The target is subunit E of the A-type ATP synthase from Methanomicrobiales, or possibly one domain of it.

Target sequence: MGLEAVLEEIREKGRKEADAIRAESKMDSDRILAEADQKVAGIKAEAEEASTKQAARVTAQEISAANLLVKREILNTQKGLLDEVYEGTIAEIAKLPESFHREAIKKLLTEAKKEIPKGKIHCNARDEAAAKAVLAEKEFSGFILGEPAHIDGGILIEGEGGELQIDYSYRTFMNKVWESGLKDASDILFG

Starting design, the first current lead: MKFAKSFIKLMKKLEEEMPEADEADRKELKIDQTILLFIMRIDEAIDDLDDDDKKKKKKKKKK

The two are predicted to dock like this:
Amino acid sequence: MGLEAVLEEIREKGRKEADAIRAESKMDSDRILAEADQKVAGIKAEAEEASTKQAARVTAQEISAANLLVKREILNTQKGLLDEVYEGTIAEIAKLPESFHREAIKKLLTEAKKEIPKGKIHCNARDEAAAKAVLAEKEFSGFILGEPAHIDGGILIEGEGGELQIDYSYRTFMNKVWESGLKDASDILFG
Amino acid sequence: MKFAKSFIKLMKKLEEEMPEADEADRKELKIDQTILLFIMRIDEAIDDLDDDDKKKKKKKKKK
């Protein structure tokens, strides 16, 4: 009993010391793994937040870009329609009968005569006959028909010596009424 | 003036008679209505030249 009891005591001390070392090692290992898991979770959370913010930023940029494209297309369409009205007005006046253009030339020359008593008038080829009919009247004896002009209608008037000029072309009147009429045009077209 | 009123009345009647017209047809009618408006205003501007001349002379005298 004396020798066996001492040996068993030595073996139990060795076993307890080995168990204590294994328990400490496991506790250290568990702590290291827990810290690593916490760091991984933090990195993952930060990456997810950054990804979500980036996706939201890209989406907002795409929506903003799409809105600008739509606005640009609307403005281009509106400009195109206004241009069509402007040129369409000049084109439709051109289709009116000779009697309209003759009456217009008479009115225009009557007013121009107040500032330019004598000189030349110029019209386009379409209105040559109408202009000649007007100039045949005695009240316009101070005027002759000059070279054809590159205008869409109406007359250009120049005095003797070419120092005074009046532009009574239909485009001049169109430009005059165009600015004040833009609101009414927009209301009809876009309202 | 009576000419323009008759044409505007006709354009309104056409618009009312084609309520199911597609958007392109309605847009064409609106373009035609606007063209008519400006033809009328050009004709009126030519007719009113005498009044404009008198206004210009009055403004020059103020100087």

Every structure and every outcome below is computed: binding is judged from predicted models of the complex and the scores of their interfaces, not from measurement.

## Trial 1: serine in place of Lys55

The substitution falls in the binder's third helix. In the starting design, Lys55 has no steady contact with the target.

Predicted binding is essentially unchanged, and the starting design remains the current lead. Ser55 has no steady target contact either. The likely reason is simple: a side chain that does not take part in the interface can lose its charge and length at little cost.

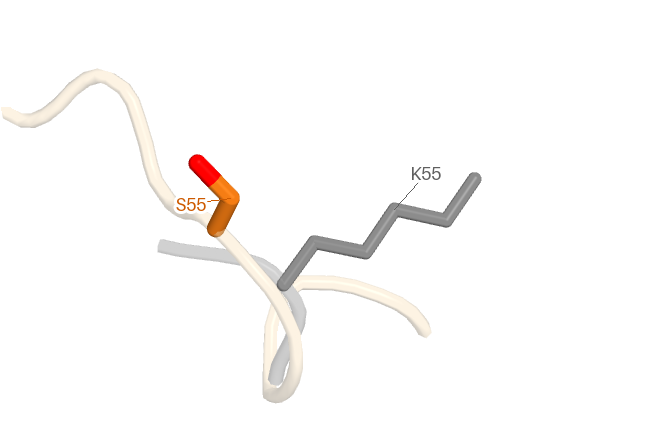
Close-up of serine in place of Lys55, with the old side chain in gray and the new one in orange; target residues would be blue, but none is close enough to be drawn. Dashes in these pictures mark polar contacts in a single prediction; some don't hold up in repeat predictions, and the text doesn't count them.

## Trial 2: lysine in place of Ile31, proline in place of Leu49

Ile31, in the binder's second helix, rests against the target's Leu81. Leu49, in the loop after that helix, lies against the target's Glu111, Tyr168 and Phe173.

Together the two substitutions are computed to be strongly unfavorable, and the current lead stays. The model gives no trustworthy placement of this variant, so its new contacts cannot be read. A charged lysine probably suits the greasy surface of Leu81 poorly, but the pair does not show which substitution does the damage.

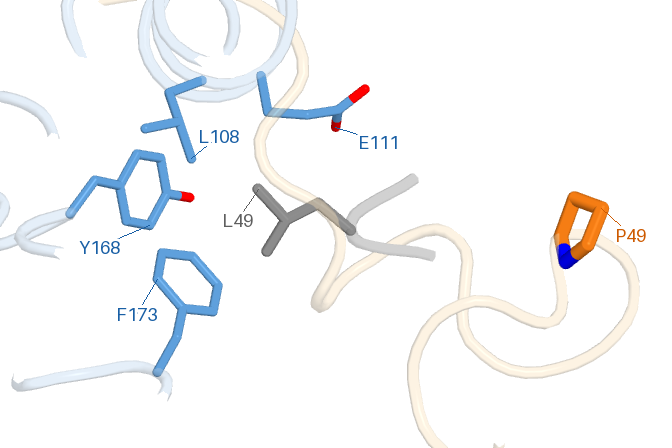
Close-up of proline in place of Leu49, laid onto the earlier design's pose, with the target's Leu108, Glu111, Tyr168 and Phe173.

## Trial 3: valine in place of Leu49, threonine in place of Asp50

Both substitutions are in the loop. Leu49 touches the target's Glu111, Tyr168 and Phe173. Asp50 forms a salt bridge with the target's Lys114 but also sits near Glu111, which carries the same negative charge.

Predicted binding barely moves, and the lead is kept. Val49 holds all three of Leu49's contacts, Thr50 now rests on Lys107, and the binder's Ile46 gains a contact with Ala104. Removing Asp50's charge gives up an attraction and a repulsion at once, which may be why the result is so flat.

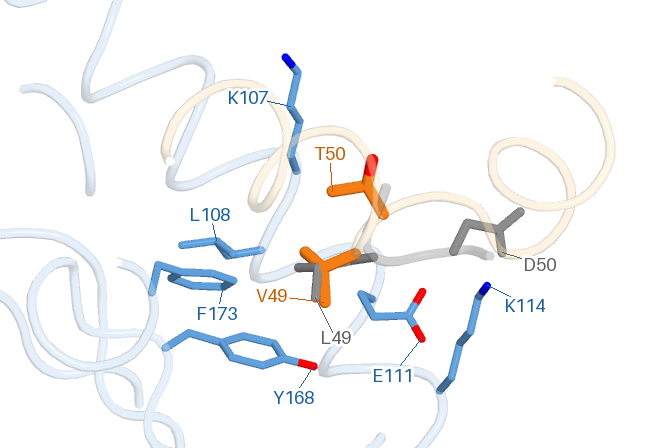
Close-up of valine in place of Leu49 and threonine in place of Asp50, with the target's Lys107, Leu108, Glu111, Lys114, Tyr168 and Phe173.

## Trial 4: isoleucine in place of Lys58

Lys58 belongs to the short strand near the binder's end and has no steady contact with the target in the current lead.

The substitution is predicted to leave binding about where it was, so it is not carried forward. Ile58 does reach the target, touching Phe173 and Lys176. The contacts do not explain why this brings no predicted gain.

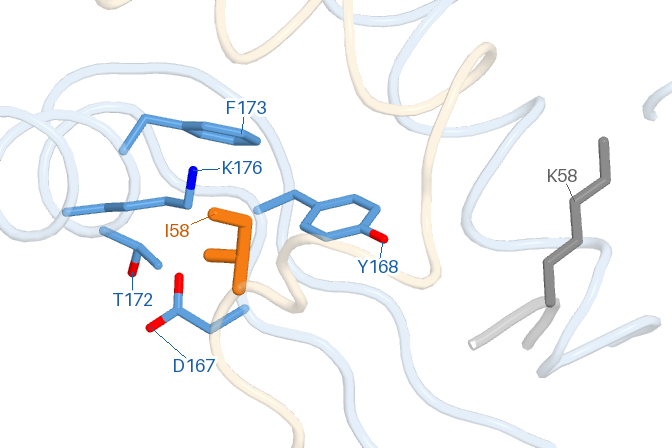
Close-up of isoleucine in place of Lys58, with the old binder laid onto the new pose and the target's Asp167, Tyr168, Thr172, Phe173 and Lys176.

## Trial 5: asparagine in place of Ile39, arginine in place of Asp50

Ile39, in the second helix, lies against the target's Ile93. Asp50 is the loop residue that pairs with Lys114 and sits close to Glu111.

This pair is expected to hurt binding badly, and the current lead stands. The complex is not placed with any confidence, so no new contacts can be described. Polar asparagine is a likely mismatch for nonpolar Ile93, though the contribution of Arg50 cannot be separated from it.

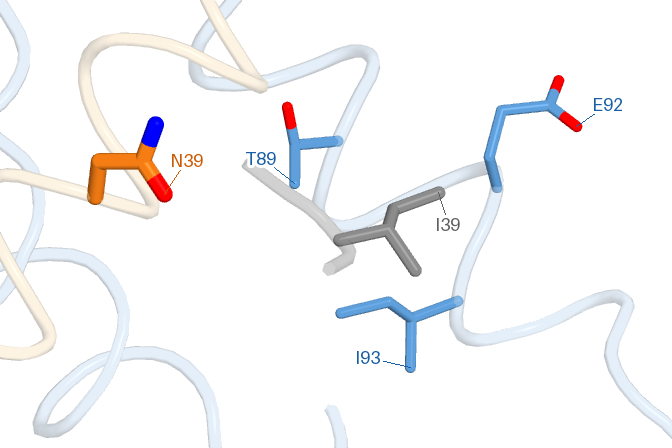
Close-up of asparagine in place of Ile39, laid onto the earlier design's pose, with the target's Thr89, Glu92 and Ile93.

## Trial 6: methionine in place of Leu37

Leu37 sits at the margin of the second helix's contact surface, with only slight contact to the target's Asp184 and Ile188.

Predicted binding is unchanged to any useful degree, and the lead does not move. Met37 makes firmer contact with Asp184 and Ala185. Since one nonpolar side chain replaces another of similar size at the edge, a small effect is unsurprising.

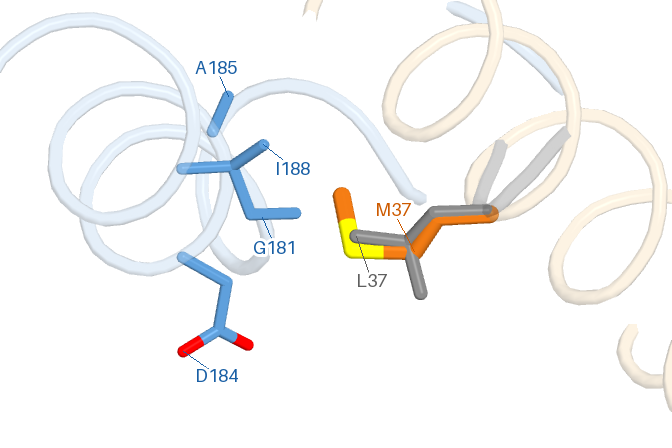
Close-up of methionine in place of Leu37, with the target's Gly181, Asp184, Ala185 and Ile188.

## Trial 7: valine in place of Phe38, proline in place of Ile46

Both residues are in the second helix. Phe38 has the broadest contact of any binder side chain, touching the target's Val85, Thr89, Met174, Val177, Trp178, Gly181 and Ala185. Ile46 meets Lys107, Leu108, Tyr170 and Phe173.

The combination is predicted to impair binding severely, and it is dropped. No reliable pose emerges from which to read contacts. Valine is much smaller than phenylalanine and proline tends to disrupt helices, so either change could plausibly be responsible; the trial cannot tell them apart.

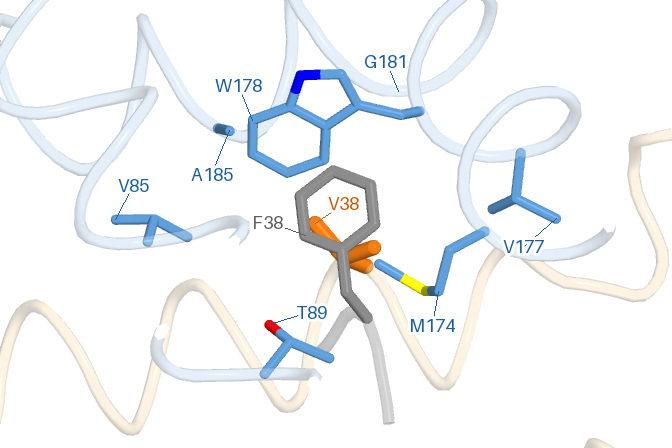
Close-up of valine in place of Phe38, with the target's Val85, Thr89, Met174, Val177, Trp178, Gly181 and Ala185.

## Trial 8: glutamine in place of Ile39, methionine in place of Ile42

These two positions are neighbors along one face of the second helix. Ile39 rests on the target's Ile93, while Ile42 touches Ile93, Phe173 and Met174.

Predicted binding is greatly reduced, leaving the lead in place. Once more the model does not settle on a dependable arrangement. Glutamine, like the asparagine tried earlier at position 39, brings polarity to a nonpolar contact, which may be the problem. Each came with a second substitution, however, so the inference remains tentative.

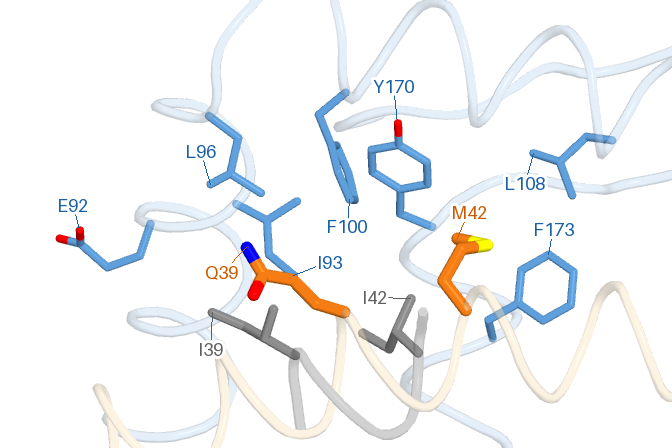
Close-up of glutamine in place of Ile39 and methionine in place of Ile42, with the target's Glu92, Ile93, Leu96, Phe100, Leu108, Tyr170 and Phe173.

## Trial 9: alanine in place of Ile31, glutamate in place of Gln33

Ile31 lies against the target's Leu81. Gln33, also in the second helix, makes only light contact with Ile188.

The pair is computed to be highly unfavorable, and the current lead is retained. The variant's position on the target is too uncertain to yield contacts. Alanine offers less nonpolar surface than isoleucine, and glutamate adds a charge near Ile188; either could contribute.

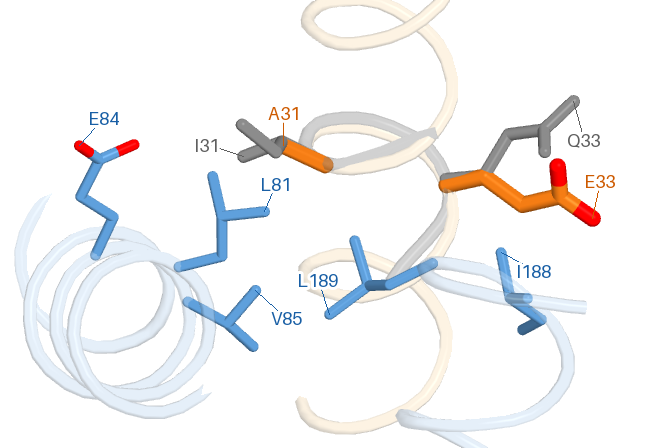
Close-up of alanine in place of Ile31 and glutamate in place of Gln33, with the target's Leu81, Glu84, Val85, Ile188 and Leu189.

## Trial 10: glycine in place of Ala45, valine in place of Ile46

Ala45 lightly touches the target's Phe173 and Val177. Ile46, beside it near the end of the second helix, contacts Lys107, Leu108, Tyr170 and Phe173.

A large loss of predicted binding follows, and neither substitution is kept. The new contacts are unknown because the modelled pose is not reliable. Glycine makes helices more flexible and valine is slightly smaller than isoleucine, so the cause may lie in either or both.

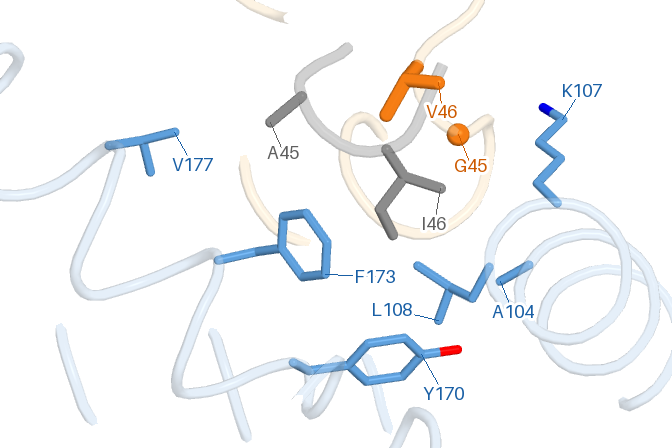
Close-up of glycine in place of Ala45 and valine in place of Ile46, laid onto the earlier design's pose, with the target's Ala104, Lys107, Leu108, Tyr170, Phe173 and Val177.

## Trial 11: valine in place of Leu49

Here the loop substitution from Trial 3 is tested alone. Leu49 contacts the target's Glu111, Tyr168 and Phe173.

Binding is predicted to hold steady, with no change of lead. Val49 keeps those contacts and adds Leu108; elsewhere, Ile46 reaches Ala104 and Asp50 touches Glu111. Valine is still nonpolar, which probably suffices here despite its smaller size.

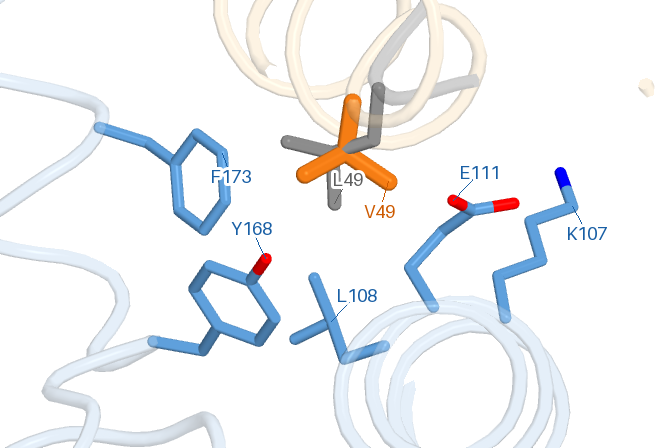
Close-up of valine in place of Leu49, with the target's Lys107, Leu108, Glu111, Tyr168 and Phe173.

## Trial 12: proline in place of Leu49, proline in place of Asp53

Leu49 makes its usual loop contacts with the target's Glu111, Tyr168 and Phe173. Asp53, in the third helix, sits near Glu111, a residue of like charge.

The two prolines together are computed to be neutral, and the lead carries on as before. Pro49 retains the old contacts and also meets Leu108, while Pro53 has no steady target contact. Ile46 gains Ala104, and Lys54 gains Thr172. Proline's nonpolar side chain seems acceptable at position 49, at least in this pairing, which makes Lys31 the likelier culprit in Trial 2.

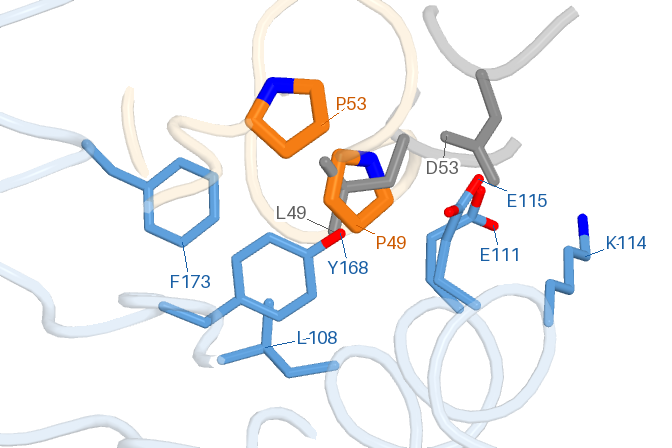
Close-up of proline in place of Leu49 and proline in place of Asp53, with the target's Leu108, Glu111, Lys114, Glu115, Tyr168 and Phe173.

## Trial 13: valine in place of Ile31, valine in place of Ile35

Ile31 touches the target's Leu81. Ile35, one turn further along the second helix, lies against Val85, Gly88, Thr89 and Glu92.

The outcome is a predicted tie, so the current lead is unchanged. Val35 keeps every contact of Ile35, while Val31 trades Leu81 for Glu84. Both new side chains remain nonpolar and only slightly smaller, a likely reason the interface tolerates them.

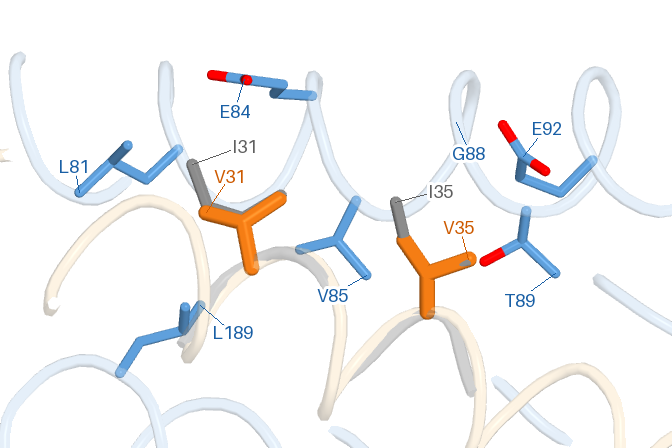
Close-up of valine in place of Ile31 and valine in place of Ile35, with the target's Leu81, Glu84, Val85, Gly88, Thr89, Glu92 and Leu189.

## Trial 14: phenylalanine in place of Lys57

Lys57 is in the third helix and has no steady contact with the target.

Predicted binding is improved, and this variant becomes the current lead. Phe57 lies against the target's Tyr168, Thr172, Phe173 and Lys176, and its backbone hydrogen-bonds with the backbone of Asp167. Nearby, the binder's Asp53 forms a salt bridge with Lys176 and Lys54 forms one with Glu111, while Asp50 is no longer close to Glu111. An aromatic side chain probably suits this partly aromatic patch better than a lysine does.

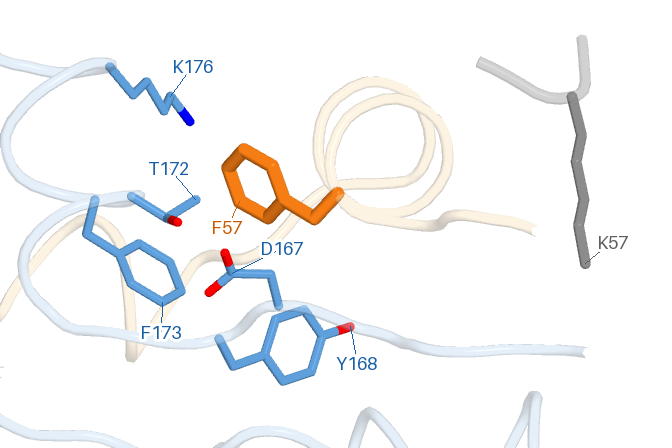
Close-up of phenylalanine in place of Lys57, with the old binder laid onto the new pose and the target's Asp167, Tyr168, Thr172, Phe173 and Lys176.

## Trial 15: tryptophan in place of Phe3, methionine in place of Ile46

These substitutions are made on the lead that carries Phe57. Phe3, in the first helix, only grazes the target's Leu96. Ile46 touches Lys107, Leu108, Tyr170 and Phe173.

The pair is computed to be favorable, and both substitutions are carried forward in a new lead. Trp3 contacts Pro97, Ser99 and Phe100 and hydrogen-bonds to Glu103. Met46 gives up Lys107 for Ala104 but keeps its other contacts. The binder's Phe7 gains Phe100, Asp43 gains a salt bridge with Lys107, and Met1 loses Phe100. Tryptophan's larger aromatic surface may help, but the pair leaves the credit undivided.

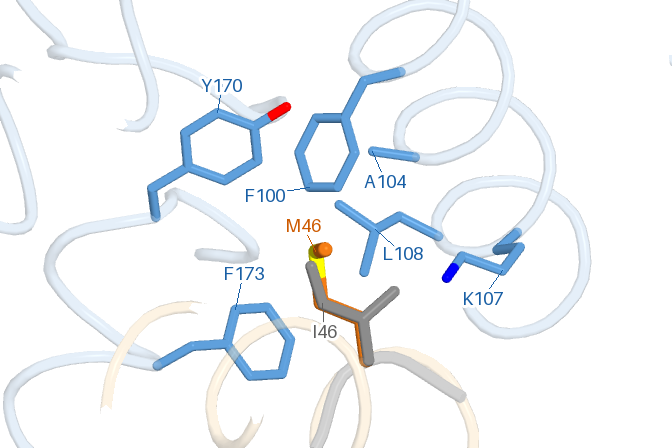
Close-up of methionine in place of Ile46, with the target's Phe100, Ala104, Lys107, Leu108, Tyr170 and Phe173.

## Trial 16: tyrosine in place of Phe38

In the current lead, Phe38 still spans the target's Val85, Thr89, Met174, Val177, Trp178, Gly181 and Ala185.

Predicted binding stays level, so Phe38 is kept. Tyr38 preserves all these contacts, and its side chain hydrogen-bonds to the backbone of Trp178, Gly181 and Leu182. Thr34, Leu37 and Arg41 also gain contacts, but Trp3 loses its hydrogen bond to Glu103 and Ala45 its contact with Phe173. Those losses may offset the gains.

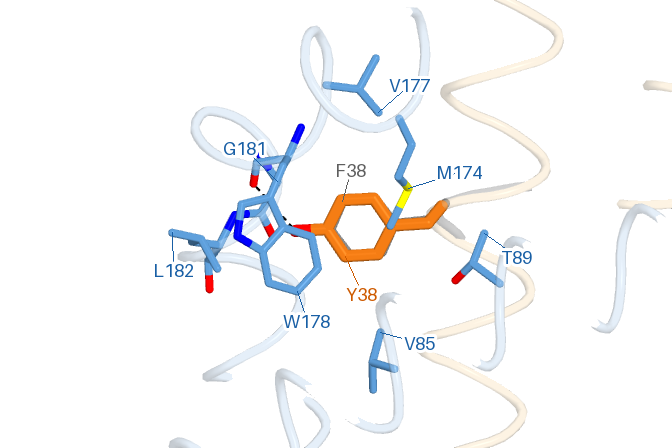
Close-up of tyrosine in place of Phe38, with the target's Val85, Thr89, Met174, Val177, Trp178, Gly181 and Leu182.

## The final design

The best predicted design is the lead from Trial 15, which differs from the start by Trp3, Met46 and Phe57.

Final sequence: MKWAKSFIKLMKKLEEEMPEADEADRKELKIDQTILLFIMRIDEAMDDLDDDDKKKFKKKKKK

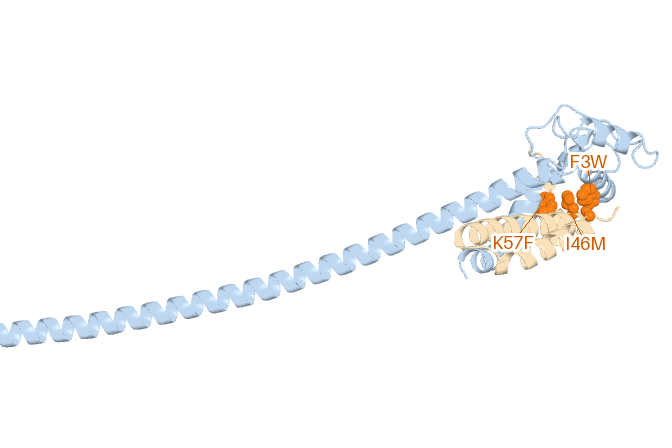
The whole final complex, with the target in pale blue, the binder in pale orange and the side chains that differ from the start as orange spheres.

## What this target wants from a binder

The predictions favor a second helix with a continuous nonpolar face. Its center is position 38, where a large aromatic side chain fills a broad site: phenylalanine and tyrosine are computed to serve equally well, while valine appears only in a failed pair. Positions 31 and 35 accept valine together. At 31, lysine and alanine each belong to a failed pair, as do asparagine and glutamine at 39, so a nonpolar side chain of fair size is the safer choice at both. Position 46 accepts methionine in an improved pair; valine and proline there occur only in failed ones. Position 42 is best left as isoleucine, since its one replacement, methionine, was tested only alongside a polar residue at 39.

The clearest single gain is an aromatic residue at 57, beside the target's Tyr168 and Phe173. Tryptophan at 3 is promising, but its benefit is not separated from that of Met46. Loop position 49 is forgiving so long as it stays nonpolar.

Charge is best matched to the target's own: acidic residues at 43, 47 and 53 face Lys107 or Lys176, and basic ones at 41, 54 and 58 face Asp184, Glu111 or Glu115. These pairings are seen in the model, but their individual value is largely untested. The main things to avoid are polar or charged side chains on the nonpolar face of the second helix and, more tentatively, proline or glycine within it.